# Reading an antibody interface on a PIN-family toxin

A single glutamate on a helix, ringed by small and greasy neighbors, gives this site its character: it is the negative charge that the antibody's heavy chain sits against. The target is the toxin component of a toxin-antitoxin system, a PIN family protein from Pseudomonadota. The binder is an antibody Fv, numbered sequentially along each chain. The structures and the effects described here were all computed, not measured by experiment.

Target: MRLVLDTNTVISGLLWGGPSGQLIDAAETQGIELACSTALLAELEGVLSRPKFARQLVRRGLRAADLFDGYAALAVHVIPAETQRVCRDPDDDHVLACALAARADAVVSGDDDLLTLGSHQGIPILTAAQALKKLRSGA

Starting binder: VH: EVQLVESGGGLVQPGGSLRLSCAASGFTFSKYVMSWVRQAPGKGLEWVSVIFNRGQILYADSVKGRFTISRHNSKNTLYLQMNSLRAEDTAVYYCARGWRSYRVWGQGTTVTVSS VL: DIVMTQSPSFLSASVGDRVTITCRASQGIGNFLAWYQQKPGKAPKLLIYAASTLQSGVPSRFSGSGSGTEFTLTISSLQPEDFATYYCQQSAGFPRHTFGQGTKLEIK

Backbone model:
């Protein structure tokens, strides 16, 4: 099972855990693959550098560089061939392009714009909770 | 059942070489991150090296340049080539599945580096 | 490197006792902490990950707590099979994940 997590899902999992954190853990514990691209990694690095998240990292005793390097080492890197404009936010289009290049089984997001699409070229768009349920059932 | 079985340990002189193997069974080996962890006699555990399913490799500073981790996915086998061995490399070497936490371990193979 | 320091290094207790083992990190590690049990001549076994999440198949008498720099492993009622050495391990640092020096728990 191969998943593409949007940037907010990755950050939620790394900082707060929960369903997003359990999906990241499953890459080591249950043999799922997390796919990313240069564009998604650049976005992750940029968001972790923002003052809002810097304060959260200090409160938790975590370093942005360690979180980024850990996730980048864990994820499978793909190179998207082409990006179609589908979403209002161009960064959301990078998630869909990564999912296509990875031949992902799902995109995982809490973003309403992505969730409203429901799917993209046969790839379903799920919440973290829905993706966990799919992982446990093997469906 | 999920199993990891190490082999290749033994007695070697300082400056010598050994190659450790870890045979994996009961899971899809190519999908998992694999590590080597060692334990010196009467001491605690020390991470040695990791190889990710996409092929990225990391080493502890104490072994960098001397040890080489590799994997052969179609043979379900993890390797550790150990060169320029030192007395402080004396340990039980464990093959483990994981990197942030180690959920599956082998029984270990003993490497003794002594004159 | 993040140094993990366990206390006590040695603990003697009786079956039925409640025991607590502590682990301190030299810097904040969030909840990126695991606990392992190791019996003589055997490989370590994962008990707890993410500071407080019990690994599947581990008895509920084991629990973990803490965040940041200080963590505890608690065994609520010792059983004969619980006499072992216990290790904590951090996974917040990159690339090196480090272990505590261990706590040996023996029967009184």
């Amino acid at each position: 099972m191969r998943l593409v997590l949007d940037t907010n899902t990755v950050i939620s999992g790394l900082l707060w855990g929960g369903p997003s954190g359990q999906l990241i853990d499953a890459a080591e514990t249950q043999g799922i693959e997390l796919a990313c691209s240069t564009a998604l990694l650049a976005e992750l690095e940029g968001v972790l550098s923002r003052p809002k998240f810097a304060r959260q990292l200090v409160r938790r005793g975590l370093r942005a560089a360690d979180l980024f390097d850990g996730y980048a080492a864990l994820a499978v890197h793909v190179i998207p061939a082409e990006t179609q404009r589908v979403c209002r936010d161009p960064d959301d289009d990078h998630v869909l392009a990564c999912a296509l290049a990875a031949r992902a089984d799902a995109v995982v997001s809490g973003d309403d714009d992505l969730l409203t699409l429901g799917s993209h070229q046969g790839i379903p768009i799920l919440t973290a909770a829905q993706a966990l349920k799919k992982l446990r059932s093997g469906a | 059942e999920v199993q990891l079985v190490e082999s290749g340990g033994g007695l070697v002189q300082p400056g010598g070489s050994l190659r450790l193997s870890c045979a994996a069974s009961g899971f899809t080996f190519s999908k998992y991150v694999m590590s080597w962890v060692r334990q010196a006699p009467g001491k605690g555990l020390e991470w040695v090296s990791v190889i990710f399913n996409r092929g990225q490799i990391l080493y502890a500073d104490s072994v960098k340049g001397r040890f080489t981790i590799s994997r052969h996915n179609s043979k379900n086998t993890l390797y550790l080539q150990m060169n320029s061995l030192r007395a402080e490399d004396t340990a039980v070497y464990y093959c483990a599945r994981g990197w942030r936490s180690y959920r599956v371990w082998g029984q270990g193979t003993t490497v003794t580096v002594s004159s | 490197d993040i140094v993990m320091t366990q206390s006590p290094s040695f603990l003697s207790a009786s079956v039925g006792d409640r025991v607590t083992i502590t682990c301190r990190a030299s810097q904040g590690i969030g909840n990126f902490l695991a606990w392992y049990q190791q019996k003589p001549g055997k490989a370590p076994k994962l008990l707890i990950y993410a500071a407080s999440t019990l690994q599947s198949g581990v008895p509920s008498r084991f629990s973990g707590s803490g965040s940041g720099t200080e963590f505890t492993l608690t065994i609520s009622s010792l059983q004969p099979e619980d006499f072992a050495t216990y290790y904590c391990q951090q996974s917040a640092g990159f690339p090196r994940h480090t272990f505590g020096q261990g706590t040996k728990l023996e029967i009184k």

That glutamate is E28 of the target. In the starting model, heavy-chain R100 formed a salt bridge with it, and the backbones of heavy-chain W99 and R100 hydrogen-bonded to it. Heavy-chain F52, R54 and Q56 lay against the target's A73, and heavy-chain Y32 covered Q30 and G31. The light chain reached the other side of the site, with G30 at R60, F32 on L62 and L67, and F94 over D66, D69 and G70. This was the first baseline.

## CDR-H1 and CDR-H3 around E28

Mutant heavy-chain V33->A, G98->L and R100->E: target binding was predicted to be greatly diminished, and the baseline stayed. V33 had only grazed the target's L74, and G98 only E28, while R100 held the salt bridge. The mutant could not be modelled with confidence, so its new contacts are unknown. The likeliest problem is charge, since E100 would set a second acid against E28.

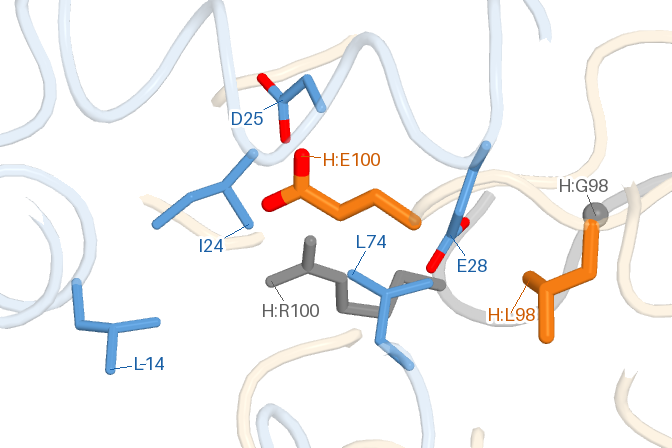
Close-up of heavy-chain R100->E and G98->L near target L14, I24, D25, E28 and L74, with the old side chains gray, the new ones orange and the target's residues blue. Here and below, any dashes link polar atoms that lie close in one sampled model; the text goes by what most predictions agree on, which may be fewer bonds.

The variant with heavy-chain V33->F and R97->S and light-chain I29->F was predicted to bind less strongly, so it was not kept. F33 gained contact with the target's G70 and A73, but S97 lost the light touch R97 had on T29, and F29 did no more than graze R60. The pose moved: heavy-chain F52 reached D69, while K31 and Y32 lost G31. Perhaps the bulkier F33 displaced the binder from contacts worth more than those it made.

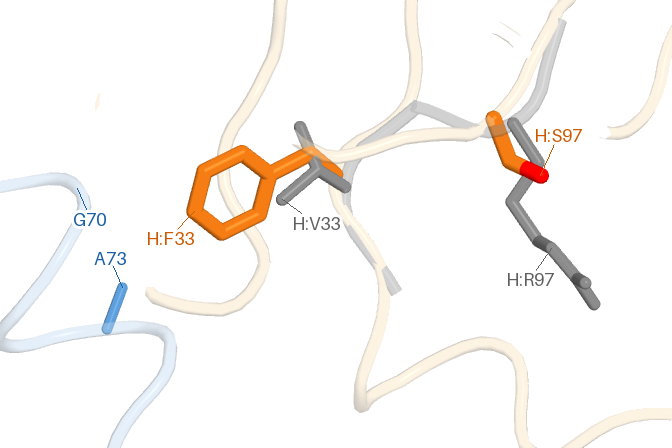
Close-up of heavy-chain V33->F and R97->S with target G70 and A73.

Binding-wise, the variant with heavy-chain Y32->R and R103->Q and light-chain F94->L was predicted to be severely impaired, and the baseline stood. R32 merely skimmed the target's E28, giving up Y32's contact with Q30 and G31. Q103 still met T29 and added E28. L94 lost D66, D69 and G70, keeping only a faint touch on L62 and L67. The loss of two aromatic rings, one on each chain, may explain much of the drop.

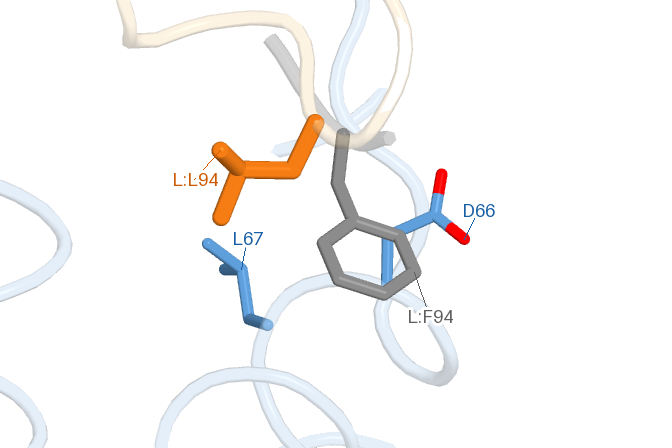
Close-up of light-chain F94->L with target D66 and L67.

## CDR-H2 along A73 and L74

After heavy-chain Y32->F, R54->N and R100->T, the binder was expected to show a loss in affinity relative to the baseline, which remained in place. F32 spread over the target's E28, T29, Q30 and G31. N54 kept side-chain hydrogen bonds to the backbone of A73 and A75 but lost the one to A72. T100 still hydrogen-bonded to E28, but threonine carries no charge, and the lost salt bridge is a plausible cause. A new salt bridge between heavy-chain R103 and D25 evidently did not compensate.

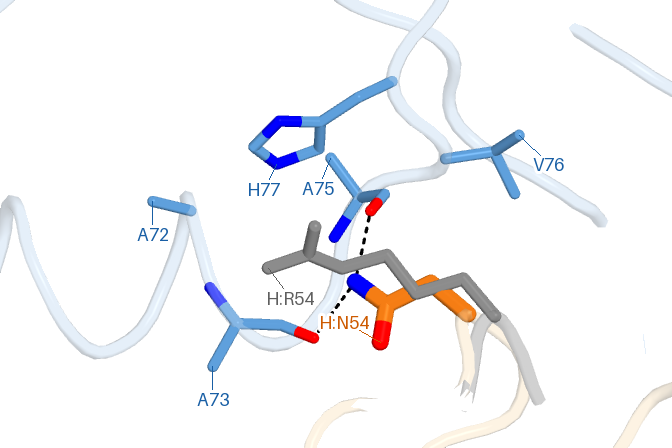
Close-up of heavy-chain R54->N with target A72, A73, A75, V76 and H77.

With heavy-chain N53->H, G98->K and S101->V, the binder's predicted engagement with the target was badly impaired, and the baseline was unchanged. All three original residues made only light contact: N53 with the target's E33 and L74, G98 and S101 with E28. No reliable pose emerged for the mutant, and the old contacts do not explain so large a drop. K98 should even have suited E28 by charge.

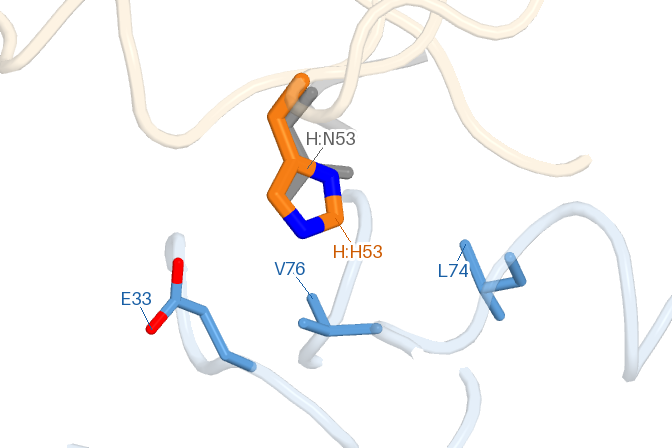
Close-up of heavy-chain N53->H near target E33, L74 and V76.

Mutant heavy-chain Y32->F, F52->Y and L58->F: target binding was predicted to be enhanced, and all three replacements entered the baseline. F32 again covered E28 through G31 of the target, Y52 held the same A73 and L74 as F52, and F58 made no lasting contact. Heavy-chain W99 gained I24 and L74, and S101 gained a hydrogen bond to E28, although W99's own backbone bond to E28 was lost. The wider aromatic contact of F32 may have helped, but it had also appeared in a weaker mutant, so no single replacement can take the credit.

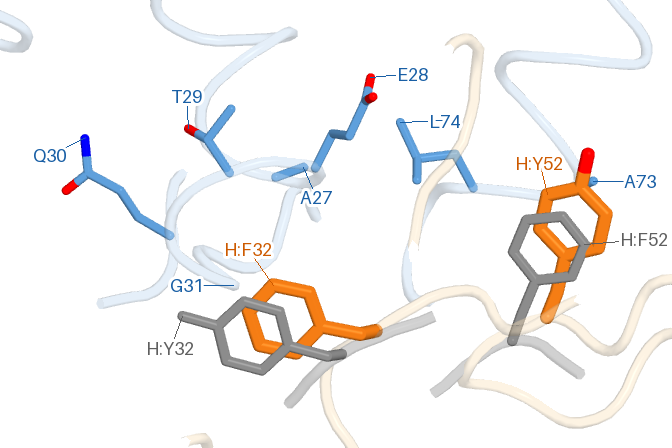
Close-up of heavy-chain Y32->F and F52->Y with target A27, E28, T29, Q30, G31, A73 and L74.

## CDR-L1 at R60, with CDR-H2 opposite

The variant with heavy-chain R54->N and light-chain G30->S and N31->D was predicted to bind far less strongly, so the baseline held. R54 had by now been bonding to the target's H77 and the backbone of A72; N54 rested on A73 instead. S30 swapped G30's backbone pairing with R60 for a hydrogen bond to the backbone of L15 and contact with W16. D31 bonded to the backbone of G18. With contacts both gained and lost, the model does not account for the size of the fall.

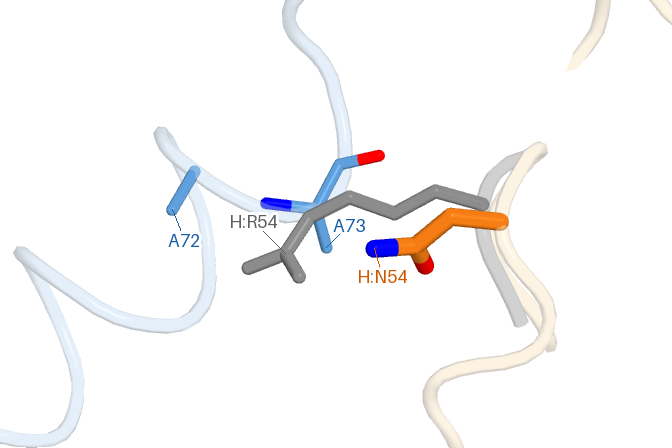
Close-up of heavy-chain R54->N with target A72 and A73.

Binding-wise, the variant with heavy-chain Y52->F and Q56->R and light-chain G30->L was predicted to be severely impaired, and nothing was carried forward. Y52 had lain on the target's A73 and L74, Q56 on A73, and G30 had paired backbone to backbone with R60. The mutant gave no trustworthy pose. One possible reason is size: leucine puts a bulky side chain where glycine had none, close to R60.

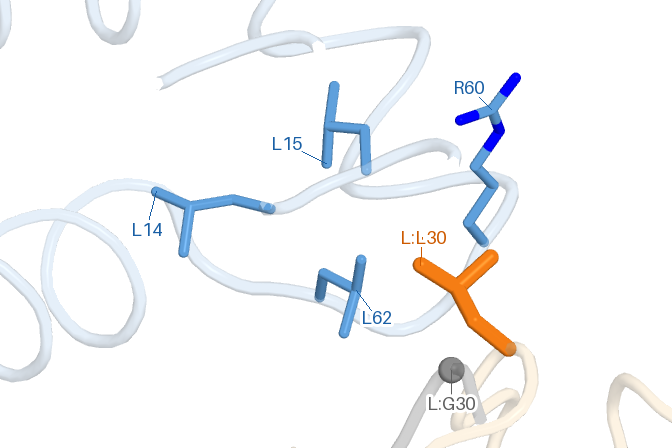
Close-up of light-chain G30->L with target L14, L15, R60 and L62.

After heavy-chain Y52->W and Q56->V and light-chain G30->N, the binder was expected to show a large loss in affinity relative to the baseline, which stayed put. The same three positions were involved, with the same contacts at stake on the target's A73, L74 and R60, and again the new arrangement could not be modelled confidently. Asparagine is polar and smaller than leucine, so any added side chain at light-chain position 30 may be unwelcome, though other replacements came with it each time.

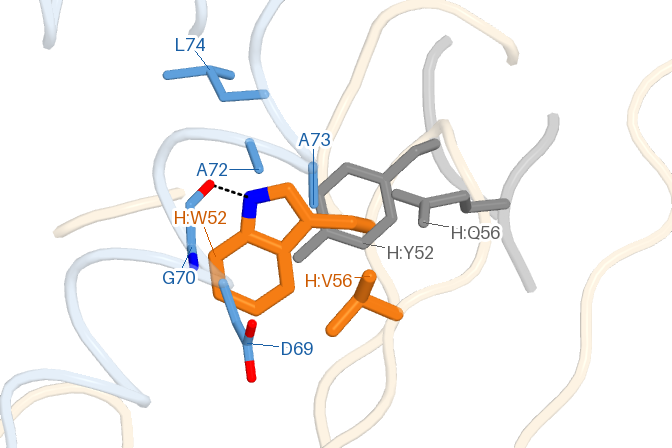
Close-up of heavy-chain Y52->W and Q56->V with target D69, G70, A72, A73 and L74.

## CDR-H3 and the light-chain flank

With heavy-chain R97->Y and S101->T and light-chain G28->F, predicted engagement with the target was badly impaired, and the baseline was retained. R97 had lightly touched the target's E28 and T29, S101 had hydrogen-bonded to E28 through both backbone and side chain, and G28 had brushed R60 and G61. The mutant's pose was too uncertain to read. Replacing R97 removed a positive charge near E28, which may have contributed.

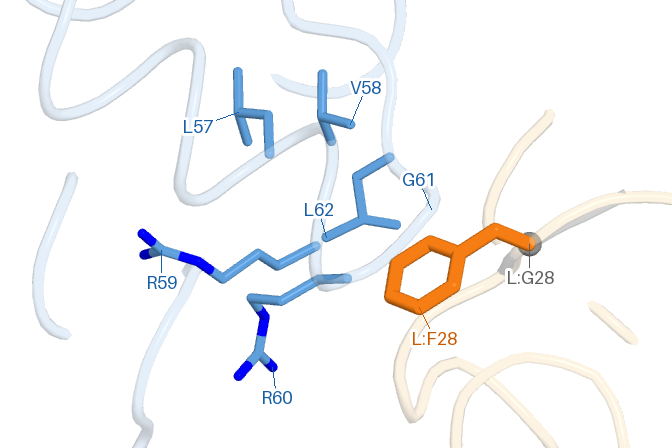
Close-up of light-chain G28->F near target L57, V58, R59, R60, G61 and L62.

Mutant heavy-chain W99->L and R100->Y with light-chain Q27->E: target binding was predicted to be greatly diminished, and the baseline survived. W99 had covered the target's I24, E28, G70 and L74, R100 had kept its backbone bond to E28, and Q27 had just reached R63. No dependable pose was found. Tyrosine, like the threonine and glutamate tried earlier at position 100, lacks arginine's positive charge, a likely handicap beside E28.

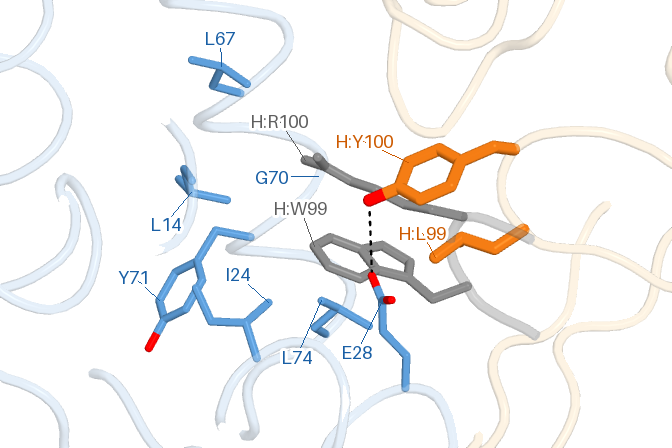
Close-up of heavy-chain W99->L and R100->Y with target L14, I24, E28, L67, G70, Y71 and L74.

The variant with light-chain G28->L, F32->Y and Y49->H was predicted to bind about as strongly as the baseline, which was kept without these changes. L28 made firmer contact with the target's R60 and G61. Y32 gained a hydrogen bond to the backbone of L14 and held L62 but lost L67, while H49, like Y49, only grazed D25. The small gains and losses may simply have cancelled.

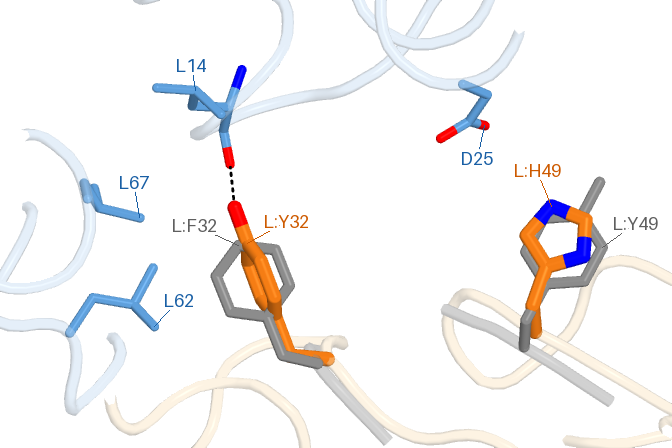
Close-up of light-chain F32->Y and Y49->H with target L14, D25, L62 and L67.

## The center of the site, E28 to W16

Binding-wise, the variant with heavy-chain R54->N and W99->H and light-chain N31->D was predicted to be improved, and all three replacements joined the baseline. N54 exchanged the target's H77 for A73, D31 bonded to the backbone of G18, and H99 gave up W99's broad contacts for a backbone hydrogen bond to E28. The pose shifted, bringing heavy-chain V33 into a backbone pairing with E28 and Y52 into a hydrogen bond with it. The smaller H99 may have allowed this closer approach, but the three changes were not separated.

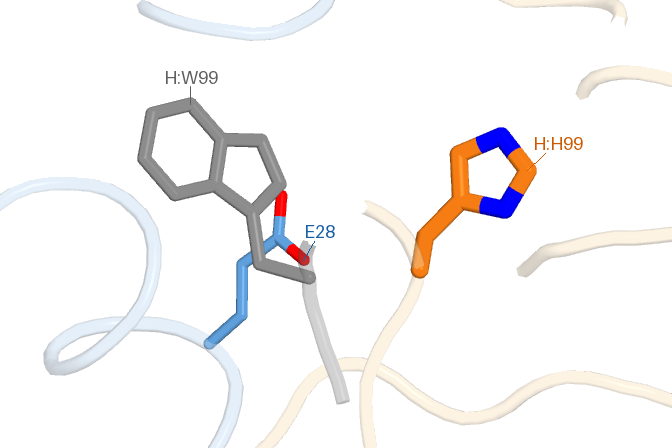
Close-up of heavy-chain W99->H with target E28.

After heavy-chain V33->P and Y52->S and light-chain F32->L, the binder was expected to show a large loss in affinity relative to the baseline, which was left as it was. P33 still touched the target's E28 but lost the backbone pairing. S52 lost the bond to E28 and kept only a trace of A73, while L32 met the same L15, W16 and G17 as F32. Serine is probably too small to replace tyrosine's reach here.

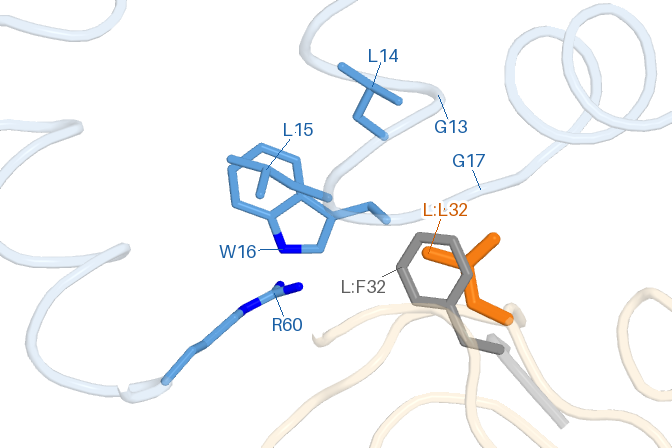
Close-up of light-chain F32->L with target G13, L14, L15, W16, G17 and R60.

## The resulting complex

The best design overall was therefore the one with heavy-chain Y32->F, F52->Y, R54->N, L58->F and W99->H and light-chain N31->D, predicted to bind far better than the starting binder.

Final binder: VH: EVQLVESGGGLVQPGGSLRLSCAASGFTFSKFVMSWVRQAPGKGLEWVSVIYNNGQIFYADSVKGRFTISRHNSKNTLYLQMNSLRAEDTAVYYCARGHRSYRVWGQGTTVTVSS VL: DIVMTQSPSFLSASVGDRVTITCRASQGIGDFLAWYQQKPGKAPKLLIYAASTLQSGVPSRFSGSGSGTEFTLTISSLQPEDFATYYCQQSAGFPRHTFGQGTKLEIK

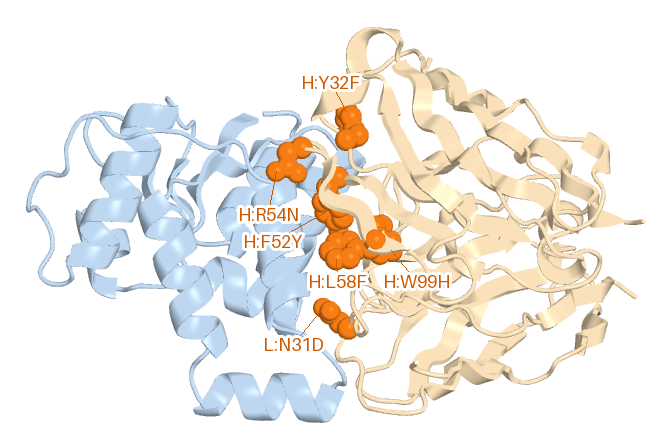
The whole final complex, with the target pale blue, the binder pale orange and the side chains that differ from the start shown as orange spheres.

## What this target wants from a binder

The predictions favor a heavy chain organized around E28. Position 100 should stay arginine: glutamate, threonine and tyrosine all came with weaker predicted binding. Arginine also looks preferable at 97, and at 103, where it pairs with the target's D25. Position 52 favors tyrosine, which can both cover A73 and L74 and hydrogen-bond to E28; phenylalanine, tryptophan and serine accompanied predicted losses once it was in place. Phenylalanine suits position 32, over T29 to G31, and valine is the safest choice at 33.

On the light chain, glycine at 30 and an aromatic at 94, beside D66 and L67, look worth keeping. Position 32 seems to accept phenylalanine or tyrosine.

What to avoid is an acid facing E28, side chains added at heavy-chain G98 or light-chain G30, and small residues in place of the key aromatics. Most of these lessons come from grouped replacements, so they remain tentative. Heavy-chain N54 and light-chain D31 are the clearest caution: both appeared in mutants predicted to be weaker and in one predicted to be stronger, and their value probably depends on their partners.